# Fitting a minibinder to the aromatic face of an ESAT-6-like protein

How does a small protein cover a surface where bulky aromatic rings sit beside residues with almost no side chain? This site on an ESAT-6-like protein from Paenibacillus posed that problem. Tryptophan, phenylalanine and tyrosine mingled with alanine and glycine, making an uneven, oily patch with acidic residues at one end.

Target sequence: MDMSTVSEIKNKASRVSEVKSDINSEASSCYGQVNDSSSWWQGDAAKAFRTGYKELHTDIKSLISKMTSLSSNLSSLSSKVQRADDEKRLAAEAAARAEAQKKASKIMQY

Starting binder, 68 residues: DDEEEKEEKLRELAEKAAAAFAKLGINISASQILKLVEKVMKKEGKSLDEALDVLQEVLDDVYAKAKQ

A model of the two together, with the target as the first chain:
Amino acid sequence: MDMSTVSEIKNKASRVSEVKSDINSEASSCYGQVNDSSSWWQGDAAKAFRTGYKELHTDIKSLISKMTSLSSNLSSLSSKVQRADDEKRLAAEAAARAEAQKKASKIMQY
Amino acid sequence: DDEEEKEEKLRELAEKAAAAFAKLGINISASQILKLVEKVMKKEGKSLDEALDVLQEVLDDVYAKAKQ
């Protein structure tokens, strides 16, 4: 398994988390400003706009949740790949040690 | 087509509304306004004509506030 592949998966998980944080920060700010508009903006059009924006904000929160799950899944995947690579390397090292020990034991019998 | 002309008018109004909101410090894009309109039309069963009227009223209200 290519170690550059594990690093790329980790980088993608980190990038997703960064983009998620940016989206969350901007969405929270805009939602607050839309809610605060009730101090100067009243009427049926204003209520329709704020109600519609609340629904849009709910969709943005759902996207943020999916991005969080994606980042977590990518991090878990990179760990599984790393463990599989480590297990293969350790097994190969153990086999090499066993072969060298076998040769050494044979020499010492004479 | 009459529907195409109304959809183009809707995009123009959304762009103007986004600019008007920006003058008030509310950073909402024309793309987000269009998605909001789509959701309201679907949920409330509004026609494209009704959506144009509401968005025009939103623009007028916000623009009047920006002049104060």
């Amino acid at each position: 398994m290519d170690m550059s592949t594990v690093s790329e998966i980790k980088n993608k998980a980190s990038r997703v988390s960064e983009v998620k944080s940016d989206i969350n920060s901007e969405a929270s700010s805009c939602y607050g400003q839309v809610n605060d508009s009730s101090s100067w903006w009243q009427g049926d059009a204003a209520k329709a706009f704020r109600t519609g924006y609340k629904e849009l904000h709910t969709d943005i929160k759902s996207l943020i949740s999916k991005m969080t799950s994606l980042s977590s899944n990518l991090s878990s995947l990179s760990s599984k790949v790393q463990r599989a690579d480590d297990e293969k390397r350790l097994a190969a090292e153990a086999a090499a040690r066993a072969e060298a020990q076998k040769k050494a034991s044979k020499i010492m019998q004479y | 087509d009459d529907e195409e002309e109304k959809e183009e008018k809707l995009r123009e109004l959304a762009e103007k509304a986004a600019a008007a909101f920006a003058k008030l410090g509310i950073n909402i894009s024309a793309s987000q306004i269009l998605k909001l309109v789509e959701k309201v039309m679907k949920k409330e069963g509004k026609s494209l004509d009704e959506a144009l009227d509401v968005l025009q009223e939103v623009l007028d209200d916000v623009y009047a506030k920006a002049k104060q």

A script chose the substitutions, and each mutant was compared with the best design so far, called the template. Every structure and binding outcome here came from computation, not from experiment.

In the starting model, the binder's first and third helices met the target's Trp40, Trp41 and Phe49. Its second helix ran along the target from Phe49 to Asp59, where binder Lys39 and Lys43 formed salt bridges with Asp59 and Glu55, respectively.

## Phe21→Leu

Phe21, in the binder's first helix, rested against the target's Trp41 and Phe49. With leucine in its place, the modelled interaction got weaker. Leu21 still reached Phe49 but lost Trp41, and a new contact between binder Ile26 and target Trp40 did not compensate. Leucine was probably too small to span both rings.

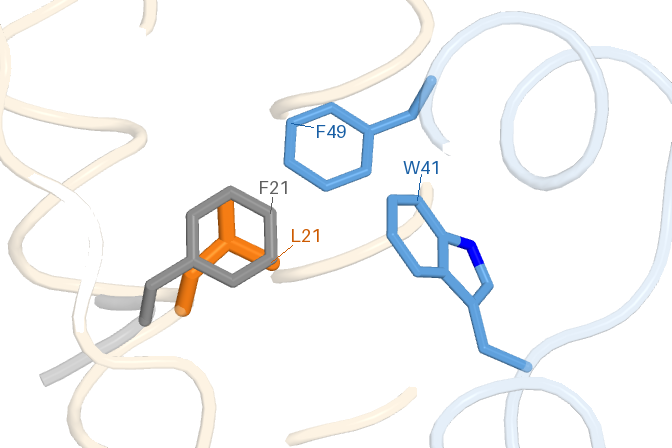
Phe21→Leu beside target Trp41 and Phe49, with the old side chain in gray, the new one in orange and target residues in blue. Throughout, dashed lines are the polar contacts of just the one model drawn; the text counts only contacts that most of the models share.

## Val58→Pro

Proline replaced Val58, a third-helix residue that touched the target's Trp41, Ala45 and Phe49. The modelled interaction became far weaker, and no reliable pose emerged. Proline lacks the backbone NH that helical hydrogen bonding requires, so it may have distorted the helix where it met the target.

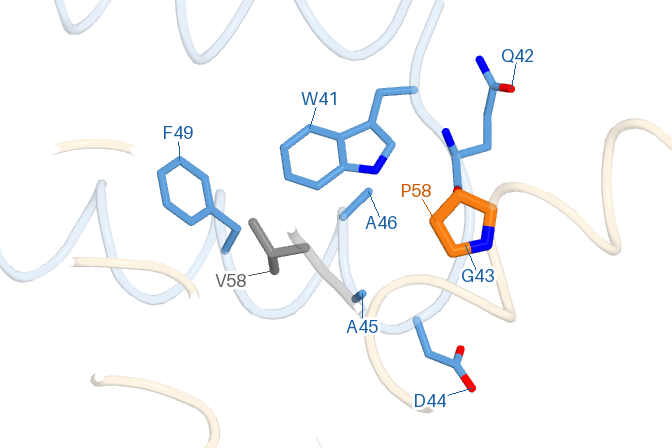
Val58→Pro, overlaid on the template's pose, near target Trp41, Ala45 and Phe49.

## Lys65→Glu

Farther along that helix, Lys65 lay against the target's Trp40. Reversing its charge with glutamate greatly weakened the modelled interaction and left the binder's placement uncertain. Lysine's long hydrocarbon stem and positive tip plausibly suited the electron-rich ring better than a shorter, negative side chain did.

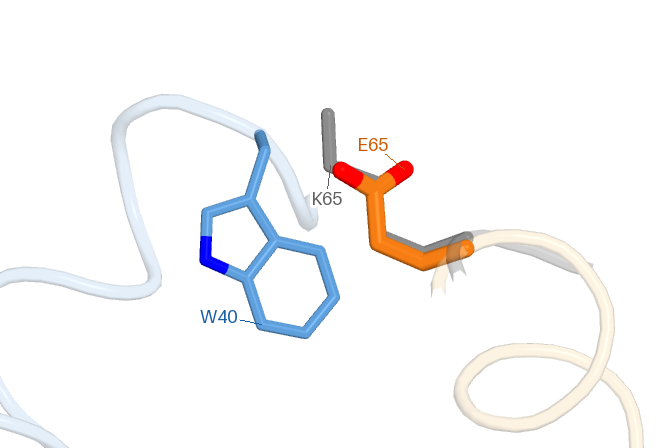
Lys65→Glu next to target Trp40.

## Asn27→Leu

Asn27, in the loop after the binder's first helix, only grazed the target's Cys30 and Gln33. Changing it to leucine left the modelled interaction about the same, so the template was kept.

Leu27 touched target Glu26 and Cys30 and made a backbone hydrogen bond to Tyr53, while binder Ile26 gained packing. However, binder Gly25 lost its hydrogen bond to target Gln33, and the second helix shed contacts with target Tyr53 and Leu56. Gains and losses seem to have cancelled.

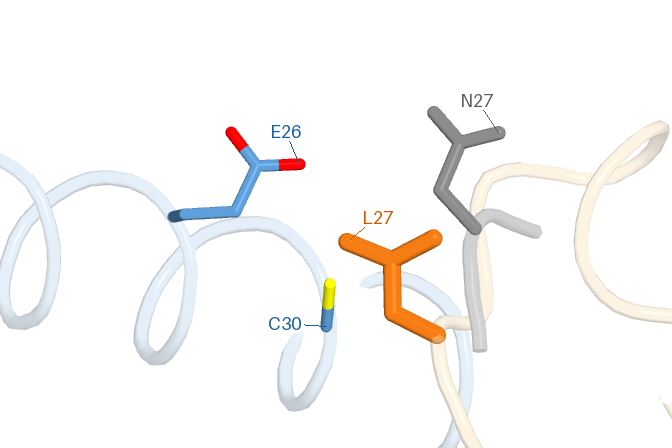
Asn27→Leu with target Glu26 and Cys30.

## Asp61→Trp

Asp61, on the binder's third helix, both leaned on the target's Trp41 and hydrogen-bonded to it. Tryptophan here made the modelled interaction much weaker, with no dependable pose to inspect. The substitution removed a hydrogen-bond acceptor and added considerable bulk, either of which could have been responsible.

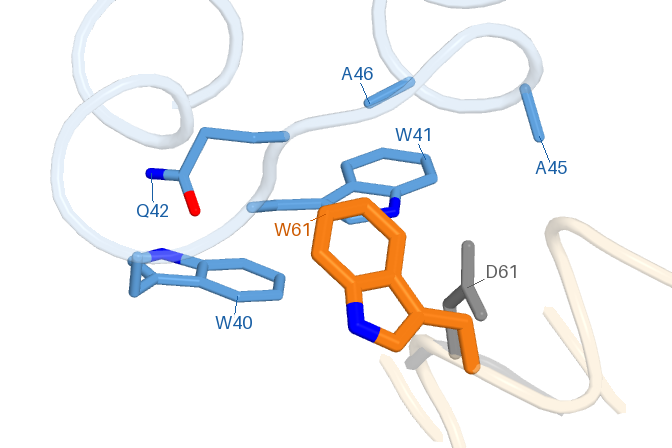
Asp61→Trp, overlaid on the template's pose, near target Trp40, Trp41 and Gln42.

## Asn27→Met

This mutant put methionine at binder position 27, where asparagine had brushed target Cys30 and Gln33. The result was a weaker modelled interaction. Met27 touched Cys30 and made a backbone hydrogen bond to target Tyr53, while the losses elsewhere matched those seen with leucine. The contacts did not explain why methionine fared worse.

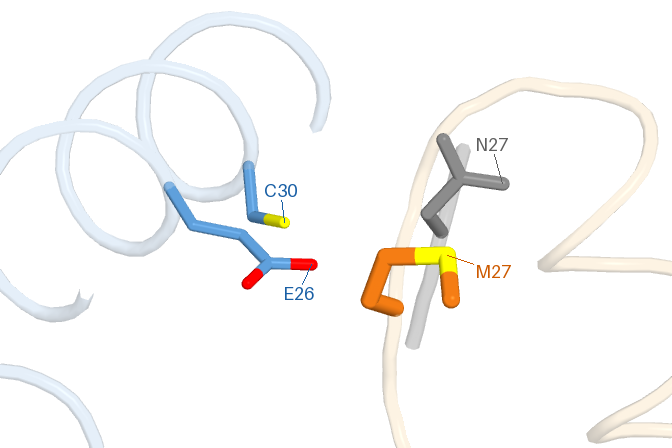
Asn27→Met with target Glu26 and Cys30.

## Ile28→Val

The next loop residue, Ile28, sat against the target's Tyr53, and valine shortened it by a single carbon. The modelled interaction weakened sharply, and the binder could not be placed with confidence. The loop may have depended on isoleucine's reach, although that remained a tentative explanation for so large an effect.

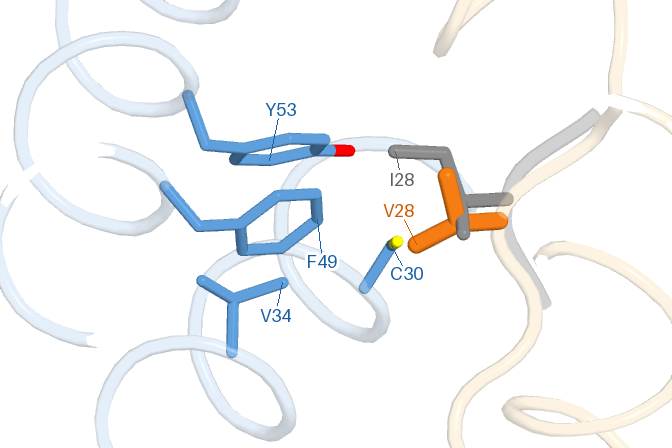
Ile28→Val among target Cys30, Val34, Phe49 and Tyr53.

## Phe21→Thr

Threonine replaced the binder ring that spanned target Trp41 and Phe49. A far weaker modelled interaction followed, without a convincing pose. Threonine is smaller, more polar and less comfortable in a helix than leucine, which may be why it cost more at this position.

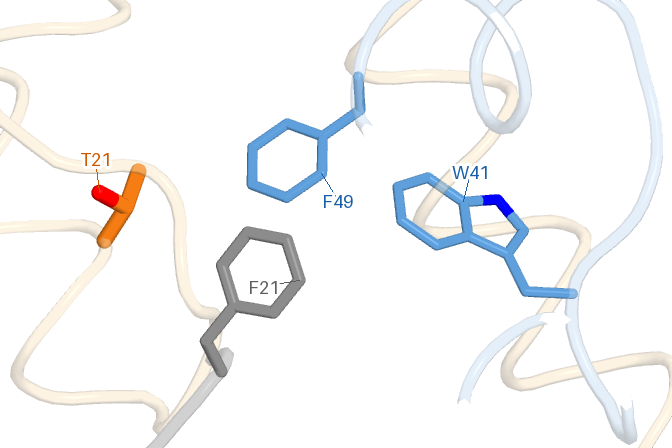
Phe21→Thr, overlaid on the template's pose, beside target Trp41 and Phe49.

## Ile28→Met

Binder Ile28, the loop's contact with target Tyr53, was exchanged for the longer, unbranched methionine. This left the modelled interaction much weaker and the pose unresolved. Since valine and methionine are both hydrophobic, the position apparently required a particular shape as well.

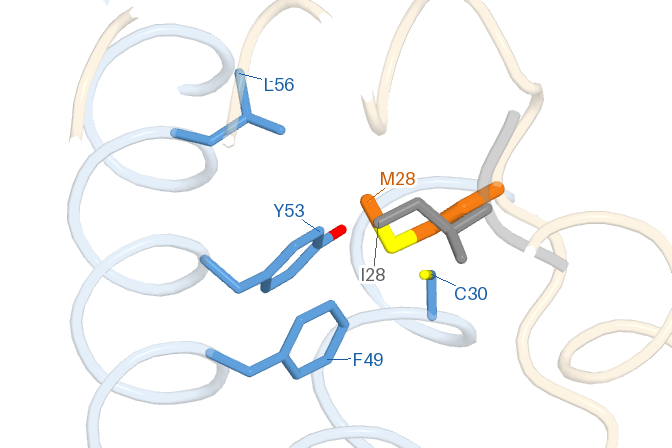
Ile28→Met among target Cys30, Phe49, Tyr53 and Leu56.

## Val62→Leu

Val62 touched the target's Trp41 from the binder's third helix. Leucine strengthened the modelled interaction, and this mutant became the template.

Leu62 kept the Trp41 contact, while binder Ile26 settled against target Gln33, Val34 and Trp40. In exchange, binder Gly25 lost its hydrogen bond, and Gln32 and Lys35 lost contact with target Leu56. Leucine's extra reach may have improved the fit around the tryptophans, and it also favors helices more than valine does.

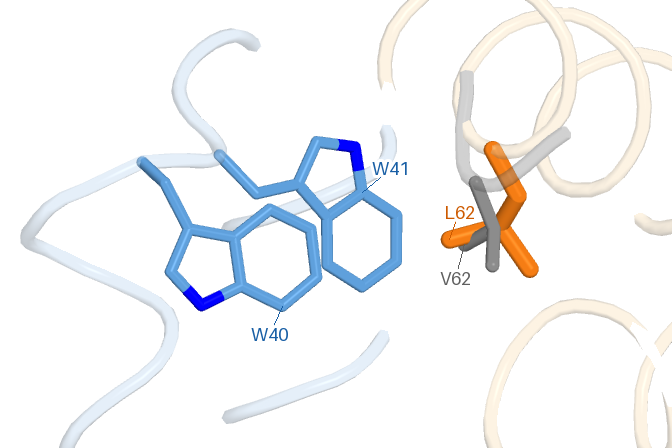
Val62→Leu beside target Trp40 and Trp41.

## Ile28→Tyr

In the new template, binder Ile28 touched both Cys30 and Tyr53 of the target. With tyrosine there, the modelled interaction got far weaker and gave no trustworthy pose. A large ring with a polar tip probably did not fit a space that had already rejected subtler changes.

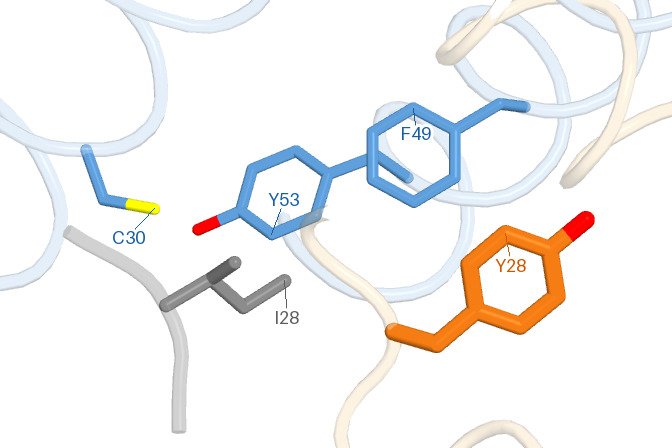
Ile28→Tyr, overlaid on the template's pose, near target Cys30, Phe49 and Tyr53.

## Val54→Phe

Val54, on the binder's third helix, had no consistent contact with the target. Swapping in phenylalanine produced a stronger modelled interaction, and the substitution joined Leu62 in the template.

The new ring reached target Ala45, Ala48 and Phe49. The small alanines likely left room that phenylalanine could fill and valine could not. Elsewhere, binder Leu36 picked up contact with target Tyr53, and binder Lys65 traded packing against Trp41 for a hydrogen bond to the backbone of Trp40.

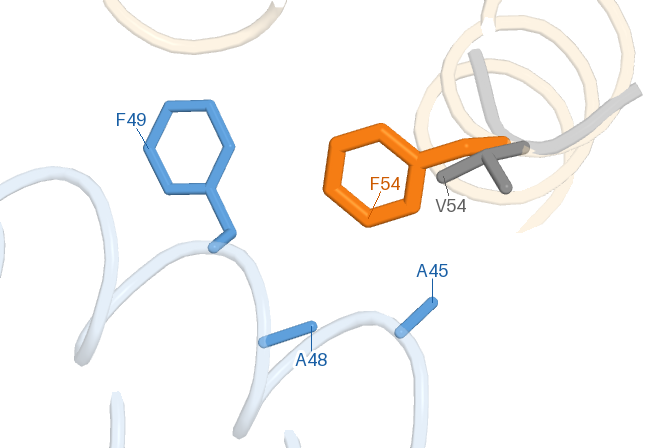
Val54→Phe with target Ala45, Ala48 and Phe49.

## Leu36→Arg

From the binder's second helix, Leu36 faced the target's Phe49, Gly52 and Tyr53. Arginine weakened the modelled interaction severely, leaving no clear binding arrangement. Despite the acidic target residues nearby, this position probably forced a long, charged side chain into a tight, largely nonpolar space.

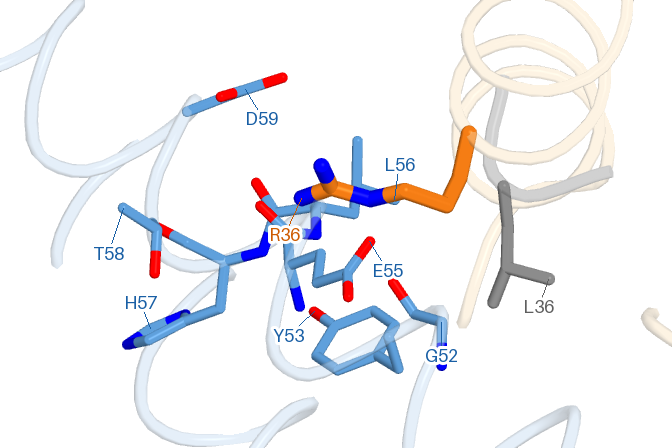
Leu36→Arg, overlaid on the template's pose, near target Gly52, Tyr53, Glu55 and Asp59.

## Leu36→Thr

The same leucine, over target Phe49, Gly52 and Tyr53, was next changed to threonine. The modelled interaction grew stronger, so Thr36 was carried forward with Phe54 and Leu62.

Threonine kept the same partners. Binder Ile28 and Ile33 now reached target Phe49, and binder Lys39 met Gly52, although Lys43 lost its packing against target Glu55. Because glycine has no side chain, a shorter residue opposite it may have let the helices draw closer.

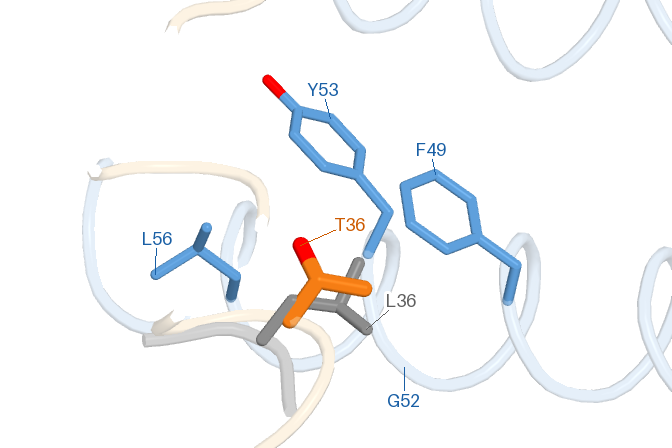
Leu36→Thr among target Phe49, Gly52, Tyr53 and Leu56.

## Leu24→Gln

Glutamine replaced Leu24, which lay on the target's Trp40 from the binder's first helix. The modelled interaction hardly changed, and the template retained leucine. Gln24 still touched Trp40, though binder Leu62 lost contact with Trp41. Glutamine's methylene groups could presumably cover the ring about as well.

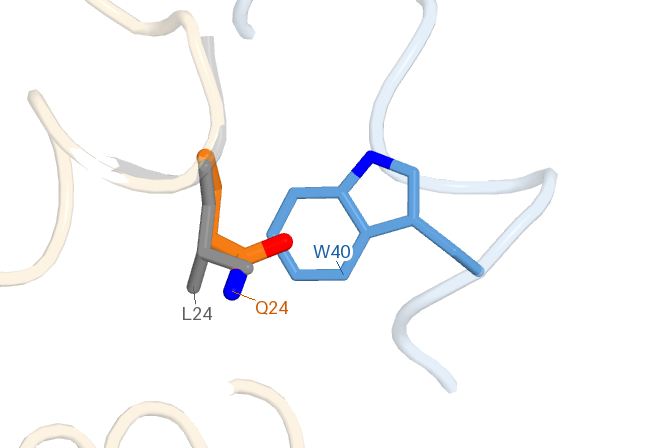
Leu24→Gln next to target Trp40.

## Glu57→Asn

Glu57, in the binder's third helix, contacted the target's Ala45. With the shorter, neutral asparagine, the modelled interaction held steady, and the substitution was not adopted. Asn57 only skimmed Ala45, suggesting that neither this contact nor the charge contributed much.

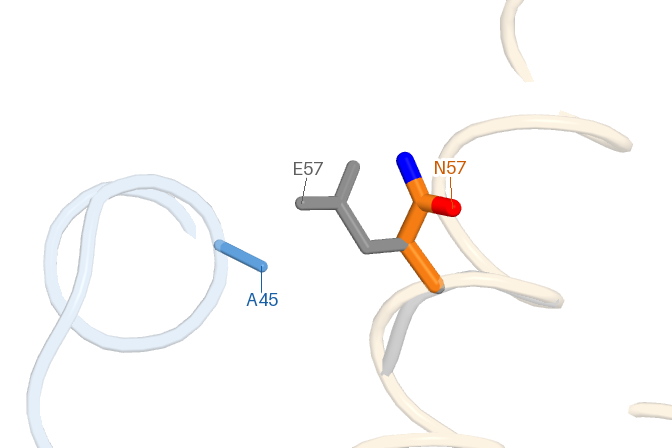
Glu57→Asn next to target Ala45.

## Ile33→Tyr

Binder Ile33, in the second helix, had come to rest against target Phe49. Substituting tyrosine made the modelled interaction weaker. Tyr33 still touched Phe49 and binder Lys43 gained target Thr51, but binder Lys65 lost its hydrogen bond to the Trp40 backbone. The larger side chain may have nudged the binder out of its earlier seat.

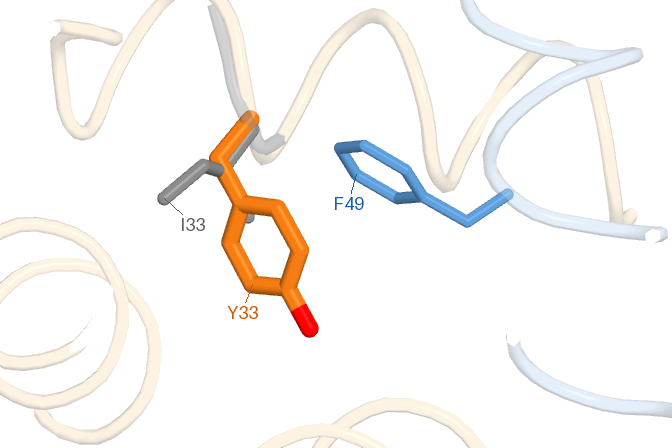
Ile33→Tyr beside target Phe49.

## Asn27→Tyr

By this stage, binder Asn27 was hydrogen-bonded through its backbone to target Gln33. Tyrosine made no appreciable difference to the modelled interaction, and the template stood. The bond persisted, as might be expected of one that did not involve the binder's side chain.

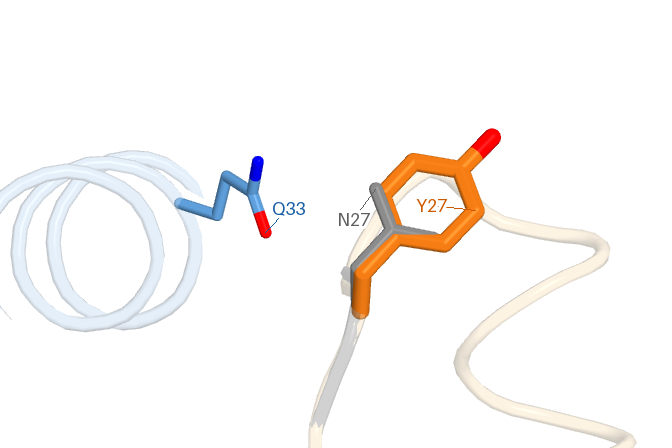
Asn27→Tyr with target Gln33.

## Asn27→Glu

Glutamate brought a negative charge to the same loop position, whose backbone bonded to target Gln33. The modelled interaction was essentially unchanged, so asparagine stayed. Glu27 preserved the hydrogen bond, again suggesting that the backbone mattered more than the side chain in this template.

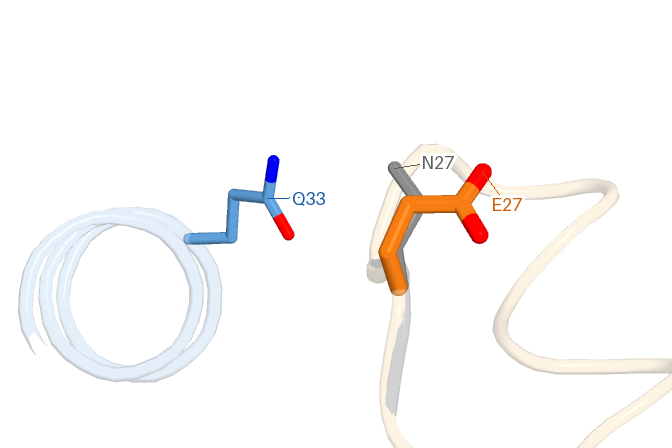
Asn27→Glu with target Gln33.

## Leu36→Thr, Val54→Phe and Val62→Leu together

The best design carried these three substitutions. Its modelled interaction was far stronger than that of the starting binder, and its interface was predicted with confidence.

Final binder: DDEEEKEEKLRELAEKAAAAFAKLGINISASQILKTVEKVMKKEGKSLDEALDFLQEVLDDLYAKAKQ

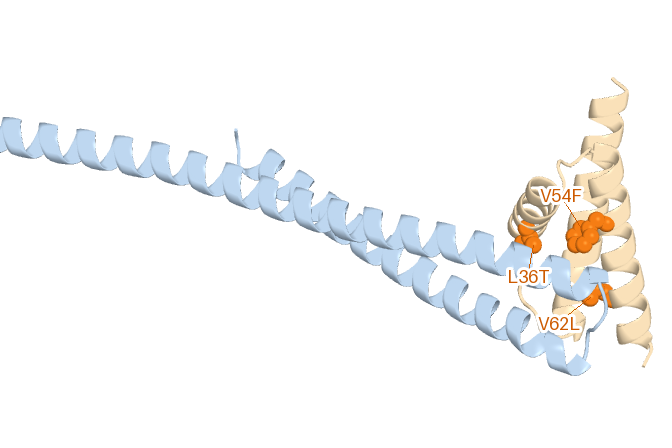
The final complex, with the target in pale blue, the binder in pale orange, and Thr36, Phe54 and Leu62 as orange spheres.

## What this target wants from a binder

The predictions favored close, well-shaped packing around the target's Trp40, Trp41, Phe49 and Tyr53. On the binder, that meant phenylalanine at 21 to span Trp41 and Phe49, another at 54 to cover the neighboring alanines, and leucine at 62 against the tryptophans. Isoleucine was preferred at 28, and a compact threonine at 36, opposite target Gly52.

Polar binder residues framed this core. Asp61 hydrogen-bonded to target Trp41, Lys65 engaged Trp40, and the replacement tried for each sharply reduced predicted binding. Binder Lys39 and Lys43 kept their salt bridges to the acidic end of the site, though their importance was never tested. Positions 24, 27 and 57 looked more forgiving, with methionine at 27 the exception.

The predictions argued against shrinking binder Phe21, reshaping Ile28, putting proline at 58, placing arginine at 36 or reversing the charge at 65. They also disfavored large rings at 28, 33 and 61, where the existing side chains already met the target. The added ring that helped, at 54, reached target surface that the old residue had not.